# Editing a minibinder against a putative pterin-4-alpha-carbinolamine dehydratase

Target, from Catellatospora (possibly a single domain of the protein): MGAVWKRGRRRDYISDALSQLTGWVHEGDCLKRTLPLDDTEHAMLTEHISVAADTFGVRPHIRRLDGRTQIQLCAGDNGALTSAEIGMAARVEAAYQSLNP

Starting minibinder, 78 residues: SAERRFERLAEQFAREAGPRFEEYERRLRRLAERAGLSADELFRIADELRRRADSPAEEEFVLRFYIFVARWQRAQSQ

Folding the sequences together gives this model.
């Protein structure tokens, strides 16, 4: 149940847009991405995420798991994903792709 | 500059098209290719569009634009 859209029309644009962003998983109120990064790549991506997070007004949760980096972007208090979370996910994906051309 | 022209066109589309992003995507892709825009430049434009968006339709356009840029960069690196 999303608070950012109205009944009947573009309700599914979040899901539709997310389906075009390969590798991101929508679970509950969160978007998750797990990336195979070495320590240098993890540090670079984490810095990029930190800088961008202020622009989007989101608070990513980042975990480092033995050669993998897990990024989680969850909806705010209203429980609905918005363009902020999806846009942040797109920025993260592009940053990852620039590390692995 | 070509980047400024692209930004103005994308801003216009955000206001007019809203949920019809697919109709404008081909034009945006063609213009970005001709102008040689990088993903960094496109994300700067996306950030500006997001800052100015003040309607649900504009927000949807901006979201789809971010997805477009991410996919654009992936295609460019192939």
């Amino acid at each position: 149940m999303g608070a950012v859209w109205k009944r009947g029309r573009r309700r599914d644009y979040i899901s539709d847009a997310l389906s075009q962003l390969t590798g991101w998983v929508h679970e509950g109120d969160c978007l998750k991405r797990t990336l195979p990064l070495d320590d240098t790549e993890h540090a670079m991506l984490t810095e990029h995420i930190s800088v961008a997070a202020d622009t989007f007004g989101v608070r990513p949760h980042i975990r480092r798991l033995d050669g993998r980096t897990q990024i989680q972007l969850c909806a705010g208090d209203n429980g609905a994903l918005t363009s902020a979370e999806i846009g942040m996910a797109a920025r993260v994906e592009a940053a990852y792709q620039s590390l692995n051309p | 500059s070509a980047e400024r022209r692209f930004e103005r066109l994308a801003e216009q589309f955000a206001r007019e098209a809203g949920p019809r992003f697919e109709e404008y995507e081909r034009r945006l892709r063609r213009l970005a290719e001709r102008a040689g825009l990088s993903a960094d430049e496109l994300f700067r434009i996306a950030d500006e569009l997001r800052r100015r968006a003040d309607s649900p339709a504009e927000e949807e356009f901006v979201l789809r634009f971010y997805i477009f840029v991410a996919r654009w960069q992936r295609a460019q690196s192939q």

The site was largely helical. The binder's fourth helix lay along target Tyr13 to Leu21 and Ser83 to Gln97, while its third helix met the target around Phe56 and Arg91. Nothing was measured experimentally: all structures and outcomes were computational predictions. A script chose the edits, applying each set to the best design so far.

## Along the fourth helix

Variant 1, E60D, ranked worse. Binder Glu60, early in the fourth helix, had rested against target Tyr13. Aspartate keeps the charge but is one methylene shorter, so it may have reached the ring less well. The complex could not be modelled reliably, leaving that explanation untested.

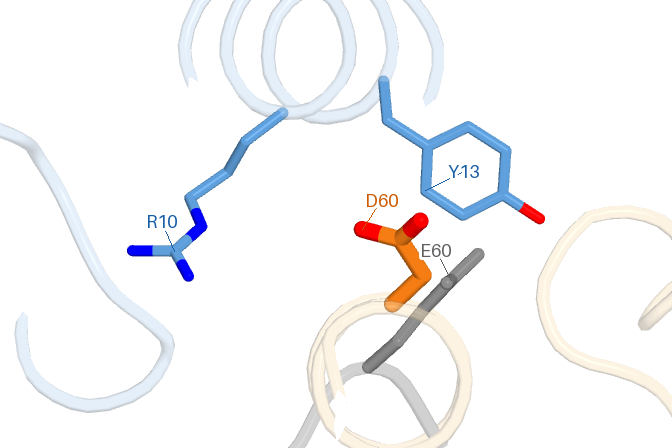
E60D near target Arg10 and Tyr13, with the old side chain in gray, the new one in orange and target residues in blue. Each close-up shows one of several predicted models, with close polar atoms joined by dashes; only those that persist from model to model count as bonds in the text.

Variant 2, Q73N, ranked better and was kept. Late in the same helix, binder Gln73 had touched target Ala94 and hydrogen-bonded to its backbone. The shorter asparagine bonded to target Gln97 instead, suggesting that a compact amide suited this spot. Elsewhere, binder Glu59 and Val62 gained contact with target Ser83, while binder Leu63 lost target Tyr13 and Ala17.

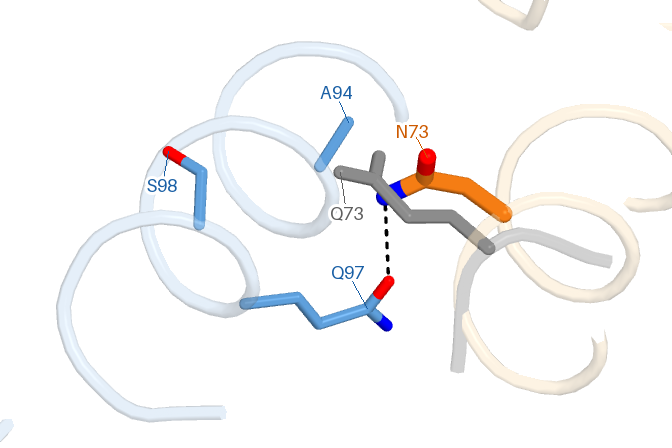
Q73N beside target Ala94, Gln97 and Ser98.

Variant 3 combined R5E, A57E and A70V, and predicted affinity increased, so all three were carried forward. Binder Ala70 had touched only target Ala90; valine also reached target Leu21 and Glu93, plausibly filling spare room with nonpolar bulk. Binder Glu57 grazed target Arg9, and position 5, in the first helix, had no lasting contact before or after. No edit could be credited separately.

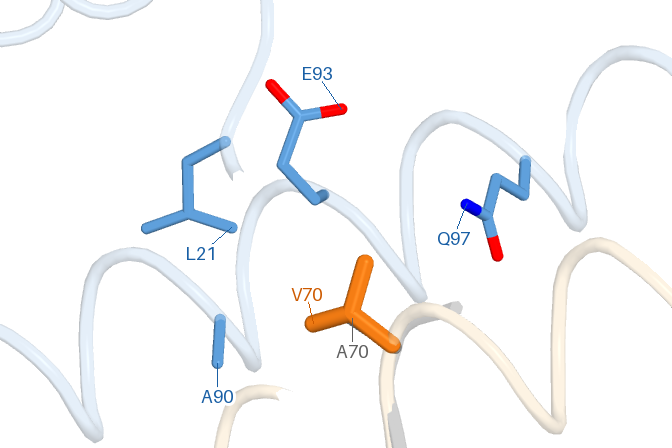
A70V among target Leu21, Ala90, Glu93 and Gln97.

Variant 4, with R64F, Y66H and R74N, ranked far worse. Binder Tyr66 had covered target Phe56, Gly87 and Ala90, binder Arg74 had made a backbone hydrogen bond to target Gln97, and binder Arg64 had by then no steady partner. A smaller, more polar ring at 66 may have covered that patch poorly, but no dependable pose emerged and the edits' effects could not be separated.

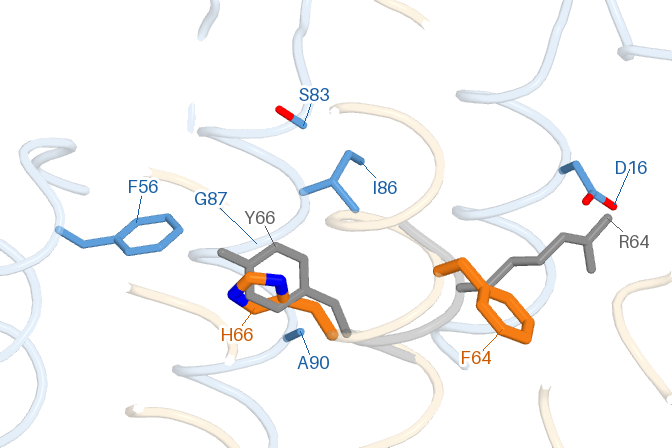
Y66H and R64F with target Asp16, Phe56, Ser83, Ile86, Gly87 and Ala90.

Variant 5 introduced I45V, E60P and N73P, and predicted affinity decreased sharply. Binder Glu60 and Asn73 had hydrogen-bonded to target Tyr13 and Gln97, respectively; Ile45, in the third helix, had no regular contact. The new binding geometry was uncertain. Proline lacks both a polar side chain and a backbone amide hydrogen, so it may have removed those bonds and disturbed the helix.

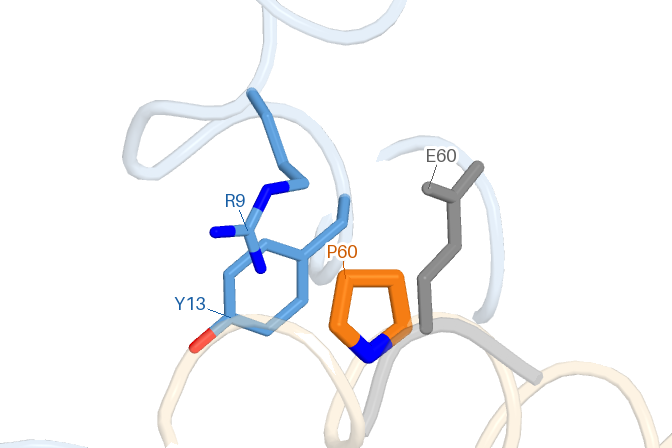
E60P near target Arg9 and Tyr13.

Variant 6, E60P alone, ranked worse. Proline still lay against target Tyr13 but lost glutamate's hydrogen bond to it. The milder setback suggested that I45V, N73P or both had added to the previous loss.

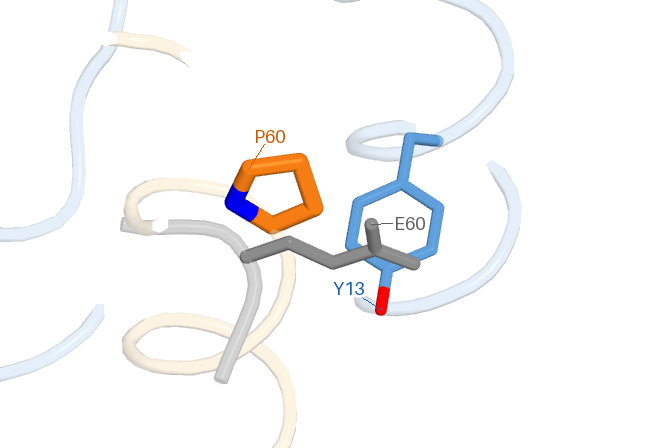
E60P beside target Tyr13.

## The third helix and the target's Tyr13 patch

In variant 7, F43K greatly decreased predicted affinity. Binder Phe43, in the third helix, had nestled against target Ala90, Arg91 and Ala94. With lysine, the binder could not be placed with confidence. A positive charge was probably a poor substitute for an aromatic ring beside small nonpolar side chains and an arginine.

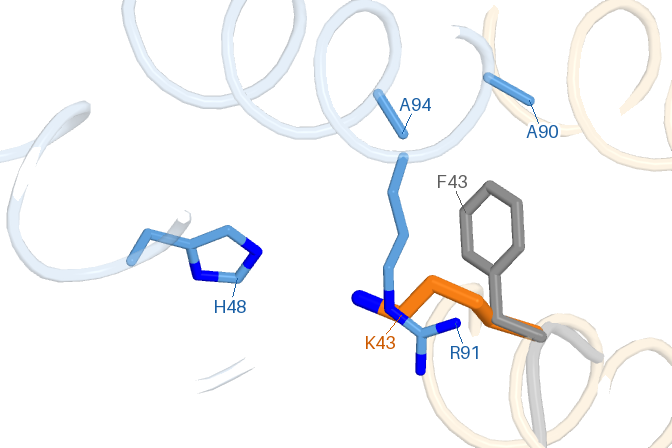
F43K laid onto the earlier design's pose, with target His48, Ala90, Arg91 and Ala94.

Variant 8 carried R50M, E60M and R74H and ranked worse. Binder Arg50, in the third helix, had touched target Phe56, Ser83 and Ala84 and hydrogen-bonded to the Phe56 backbone; methionine retained only Ser83. Binder Met60 met target Tyr13 without a hydrogen bond, while binder His74 kept the backbone bond to target Gln97 and leaned against that residue. Reduced coverage at 50 was one plausible cause.

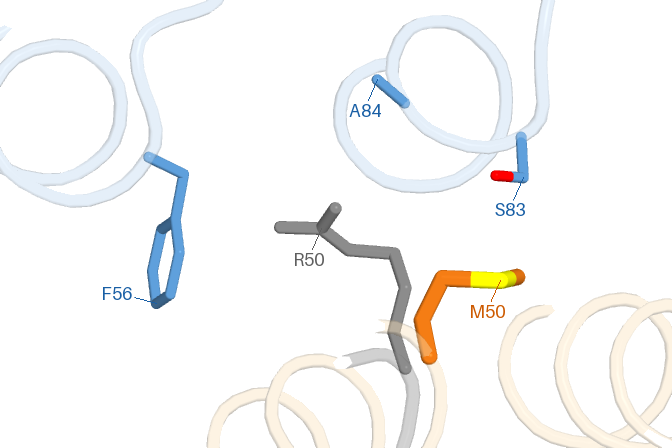
R50M with target Phe56, Ser83 and Ala84.

Variant 9 carried L28M, E60V and S77N and ranked better, becoming the best design so far. Binder Val60 kept contact with target Tyr13 without hydrogen bonding, so that bond appeared dispensable, at least in this combination. Near the binder's C terminus, Asn77 reached target Pro101, where serine had made no steady contact. Position 28, in the second helix, stayed out of the interface. The gain could be assigned only to the set.

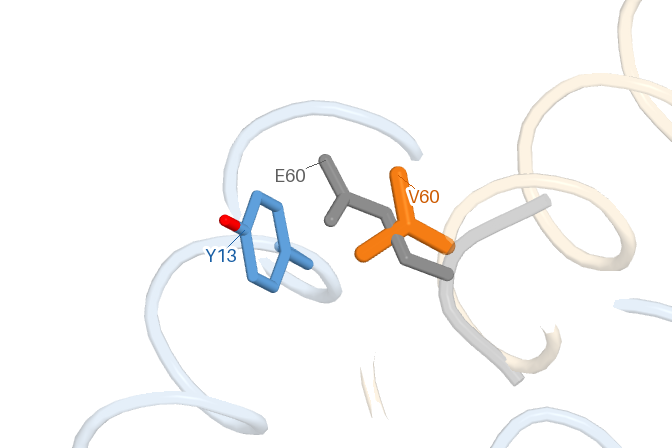
E60V beside target Tyr13.

## The middle and end of the fourth helix

With R44A, Y66Q and I67L, variant 10 ranked far worse. Binder Tyr66 had lain against target Phe56 and Gly87, whereas glutamine only brushed target Ser83, Gly87 and Ala90. Binder Leu67 retained isoleucine's partners, target Ala17, Gln20 and Leu21, and binder position 44 skimmed target Arg91 either way. Loss of the aromatic surface may have contributed.

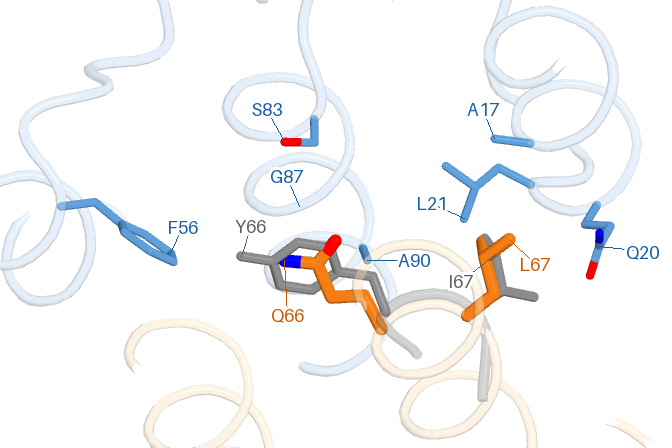
I67L and Y66Q with target Ala17, Gln20, Leu21, Phe56, Ser83, Gly87 and Ala90.

Variant 11, N73Y, brought a large decrease in predicted affinity. Binder Asn73 had by now been hydrogen-bonding to both target Gln97 and the backbone of target Ala94. Tyrosine touched these residues and neighbouring Ser98 but made neither bond. Backbone bonds from binder Val70 and Arg74 to target Gln97 also disappeared, suggesting that the bulky ring disrupted a close polar network.

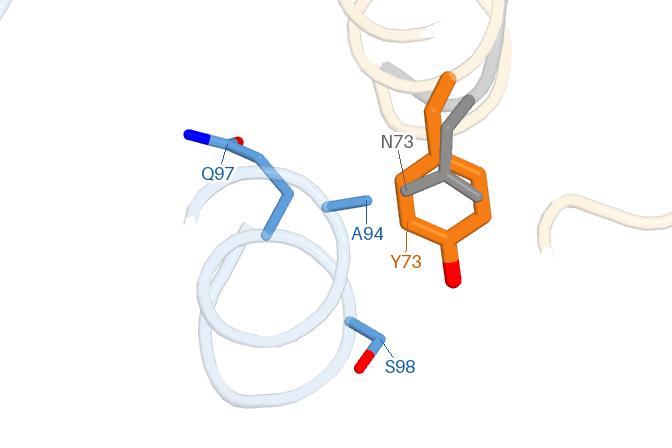
N73Y beside target Ala94, Gln97 and Ser98.

Variant 12 combined V60P, Y66Q and I67L and ranked far worse. Each new residue kept its predecessor's partners, and binder Gln66 even hydrogen-bonded to the backbone of target Gly87, so the local contacts did not explain the drop. Farther away, binder Arg50 lost target Ser83 and Ala84, and binder Leu63 lost target Ile14, possibly reflecting a poorer overall fit.

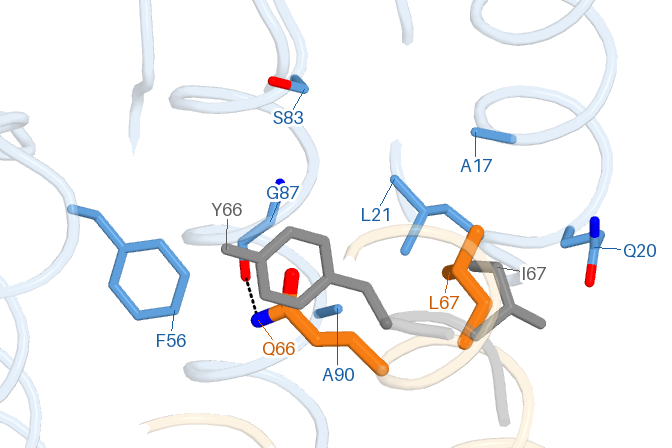
I67L and Y66Q among target Ala17, Gln20, Leu21, Phe56, Ser83, Gly87 and Ala90.

## Behind the binding face

Variant 13, P19E, ranked about the same and was not kept. Neither proline nor glutamate at this binder loop position engaged the target consistently, which may explain why the added charge mattered little.

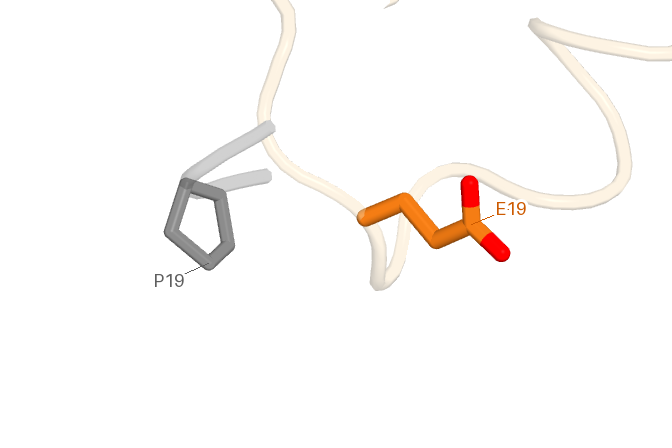
P19E, with the old binder laid onto the new pose and no target residue near enough to draw.

Variant 14, L42M, left predicted affinity essentially unchanged and was also set aside. It exchanged similarly sized nonpolar side chains in the third helix, neither in steady contact with the target. A hydrogen bond appeared between binder Asp40 and target His48 without evident benefit.

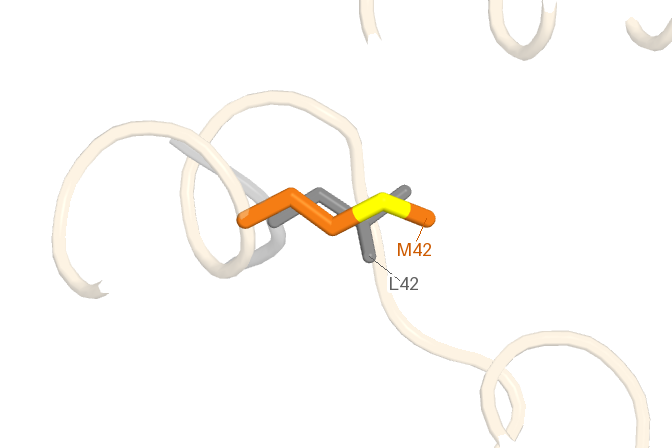
L42M, with no target residue close enough to show.

## Around target Phe56 and Gln97

Variant 15, Y66Q alone, ranked worse. Glutamine stayed against target Gly87 and hydrogen-bonded to the backbone of target Ser83, but lost tyrosine's contact with target Phe56. Every variant with binder Gln66 had fallen behind despite differing contacts, suggesting that a broad ring suited this surface better than a flexible amide.

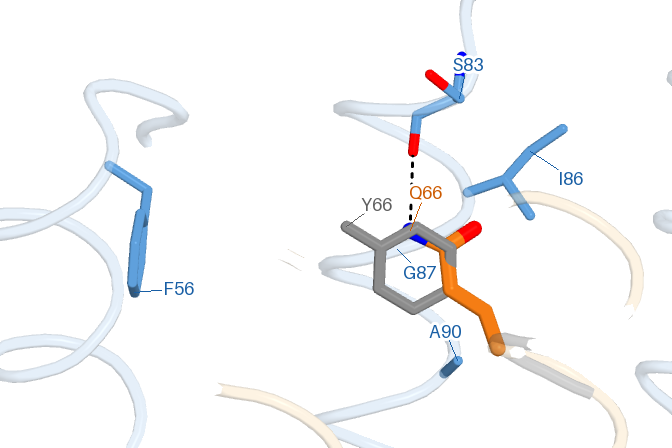
Y66Q with target Phe56, Ser83, Ile86, Gly87 and Ala90.

Variant 16, N73Q, restored the starting residue, and predicted affinity decreased steeply. Glutamine kept the bond to the backbone of target Ala94 but touched target Gln97 without hydrogen bonding. Binder Val70 also lost its backbone bond to that residue. One extra methylene apparently spoiled the spacing, and, as with N73Y, a new salt bridge from binder Arg74 to target Glu93 did not compensate.

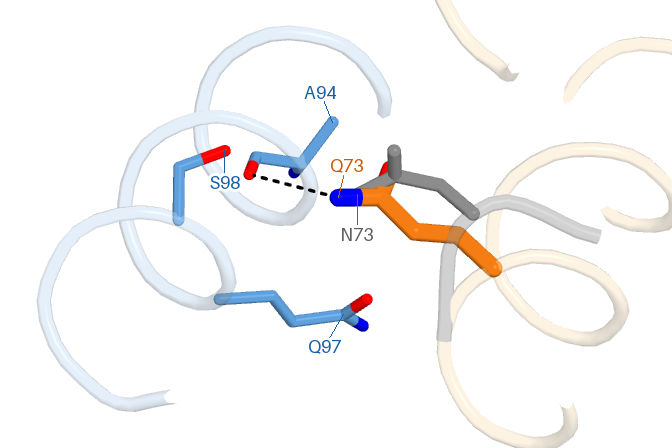
N73Q beside target Ala94, Gln97 and Ser98.

Variant 17, R50K, ranked far worse. Binder Arg50 had spanned target Phe56, Ser83 and Ala84, but lysine reached only Phe56. The binder shifted, and its Asn73 lost the bond to target Ala94. Since the charge was conserved, arginine's reach and flat guanidinium group probably mattered, consistent with methionine's reduced contacts earlier.

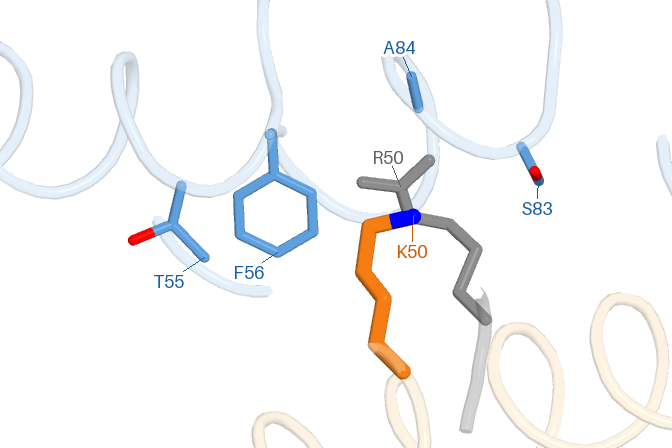
R50K with target Thr55, Phe56, Ser83 and Ala84.

## The loop outside the interface

In variant 18, R20G increased predicted affinity and was kept. Neither residue at this binder loop position had a lasting target contact, so contacts offered no explanation. Glycine permits unusual backbone angles and may have eased the turn, though this remained conjecture.

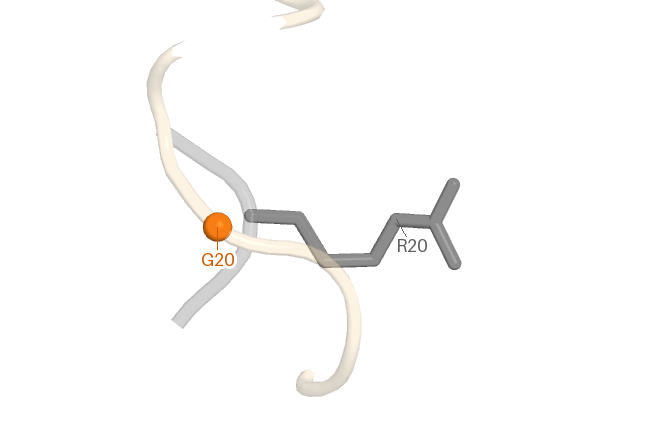
R20G, with the old binder laid onto the new pose and no target residue within drawing range.

## The whole interface

Variant 18 was the best design overall, carrying R5E, R20G, L28M, A57E, E60V, A70V, Q73N and S77N. It ranked far better than the start, with a confidently predicted interface.

Final sequence: SAEREFERLAEQFAREAGPGFEEYERRMRRLAERAGLSADELFRIADELRRRADSPEEEVFVLRFYIFVVRWNRAQNQ

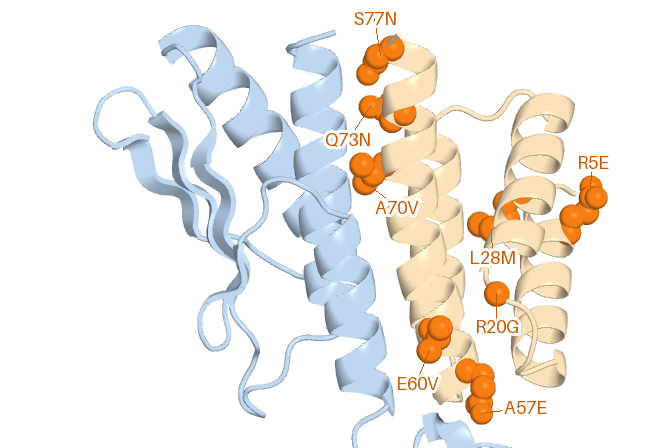
The final complex, with the target in pale blue, the binder in pale orange and side chains that differ from the start as orange spheres.

The predictions favored a nonpolar centre with closely fitted polar edges. Single edits gave the clearest preferences: aromatic binder Phe43 against target Ala90, Arg91 and Ala94; aromatic binder Tyr66 over target Gly87; binder Arg50 across target Phe56, Ser83 and Ala84; and the short amide of binder Asn73 between target Ala94 and Gln97.

Binder Val60 on target Tyr13, binder Val70 on target Ala90 and binder Asn77 on target Pro101 were favored only within groups of edits. In the final model, binder Leu63 and Ile67 completed the nonpolar face, while binder Asp47, Glu57, Glu59 and Arg71 made polar links to target Arg91, Trp5, Arg10 and Gln20, respectively; none of these was tested alone.

On the binder, the predictions argued against lysine at 43 or 50, aspartate or proline at 60, glutamine at 66, and the larger glutamine or tyrosine at 73. At this site they favored a matching length and shape, and preserving a side chain's charge or functional group was not enough.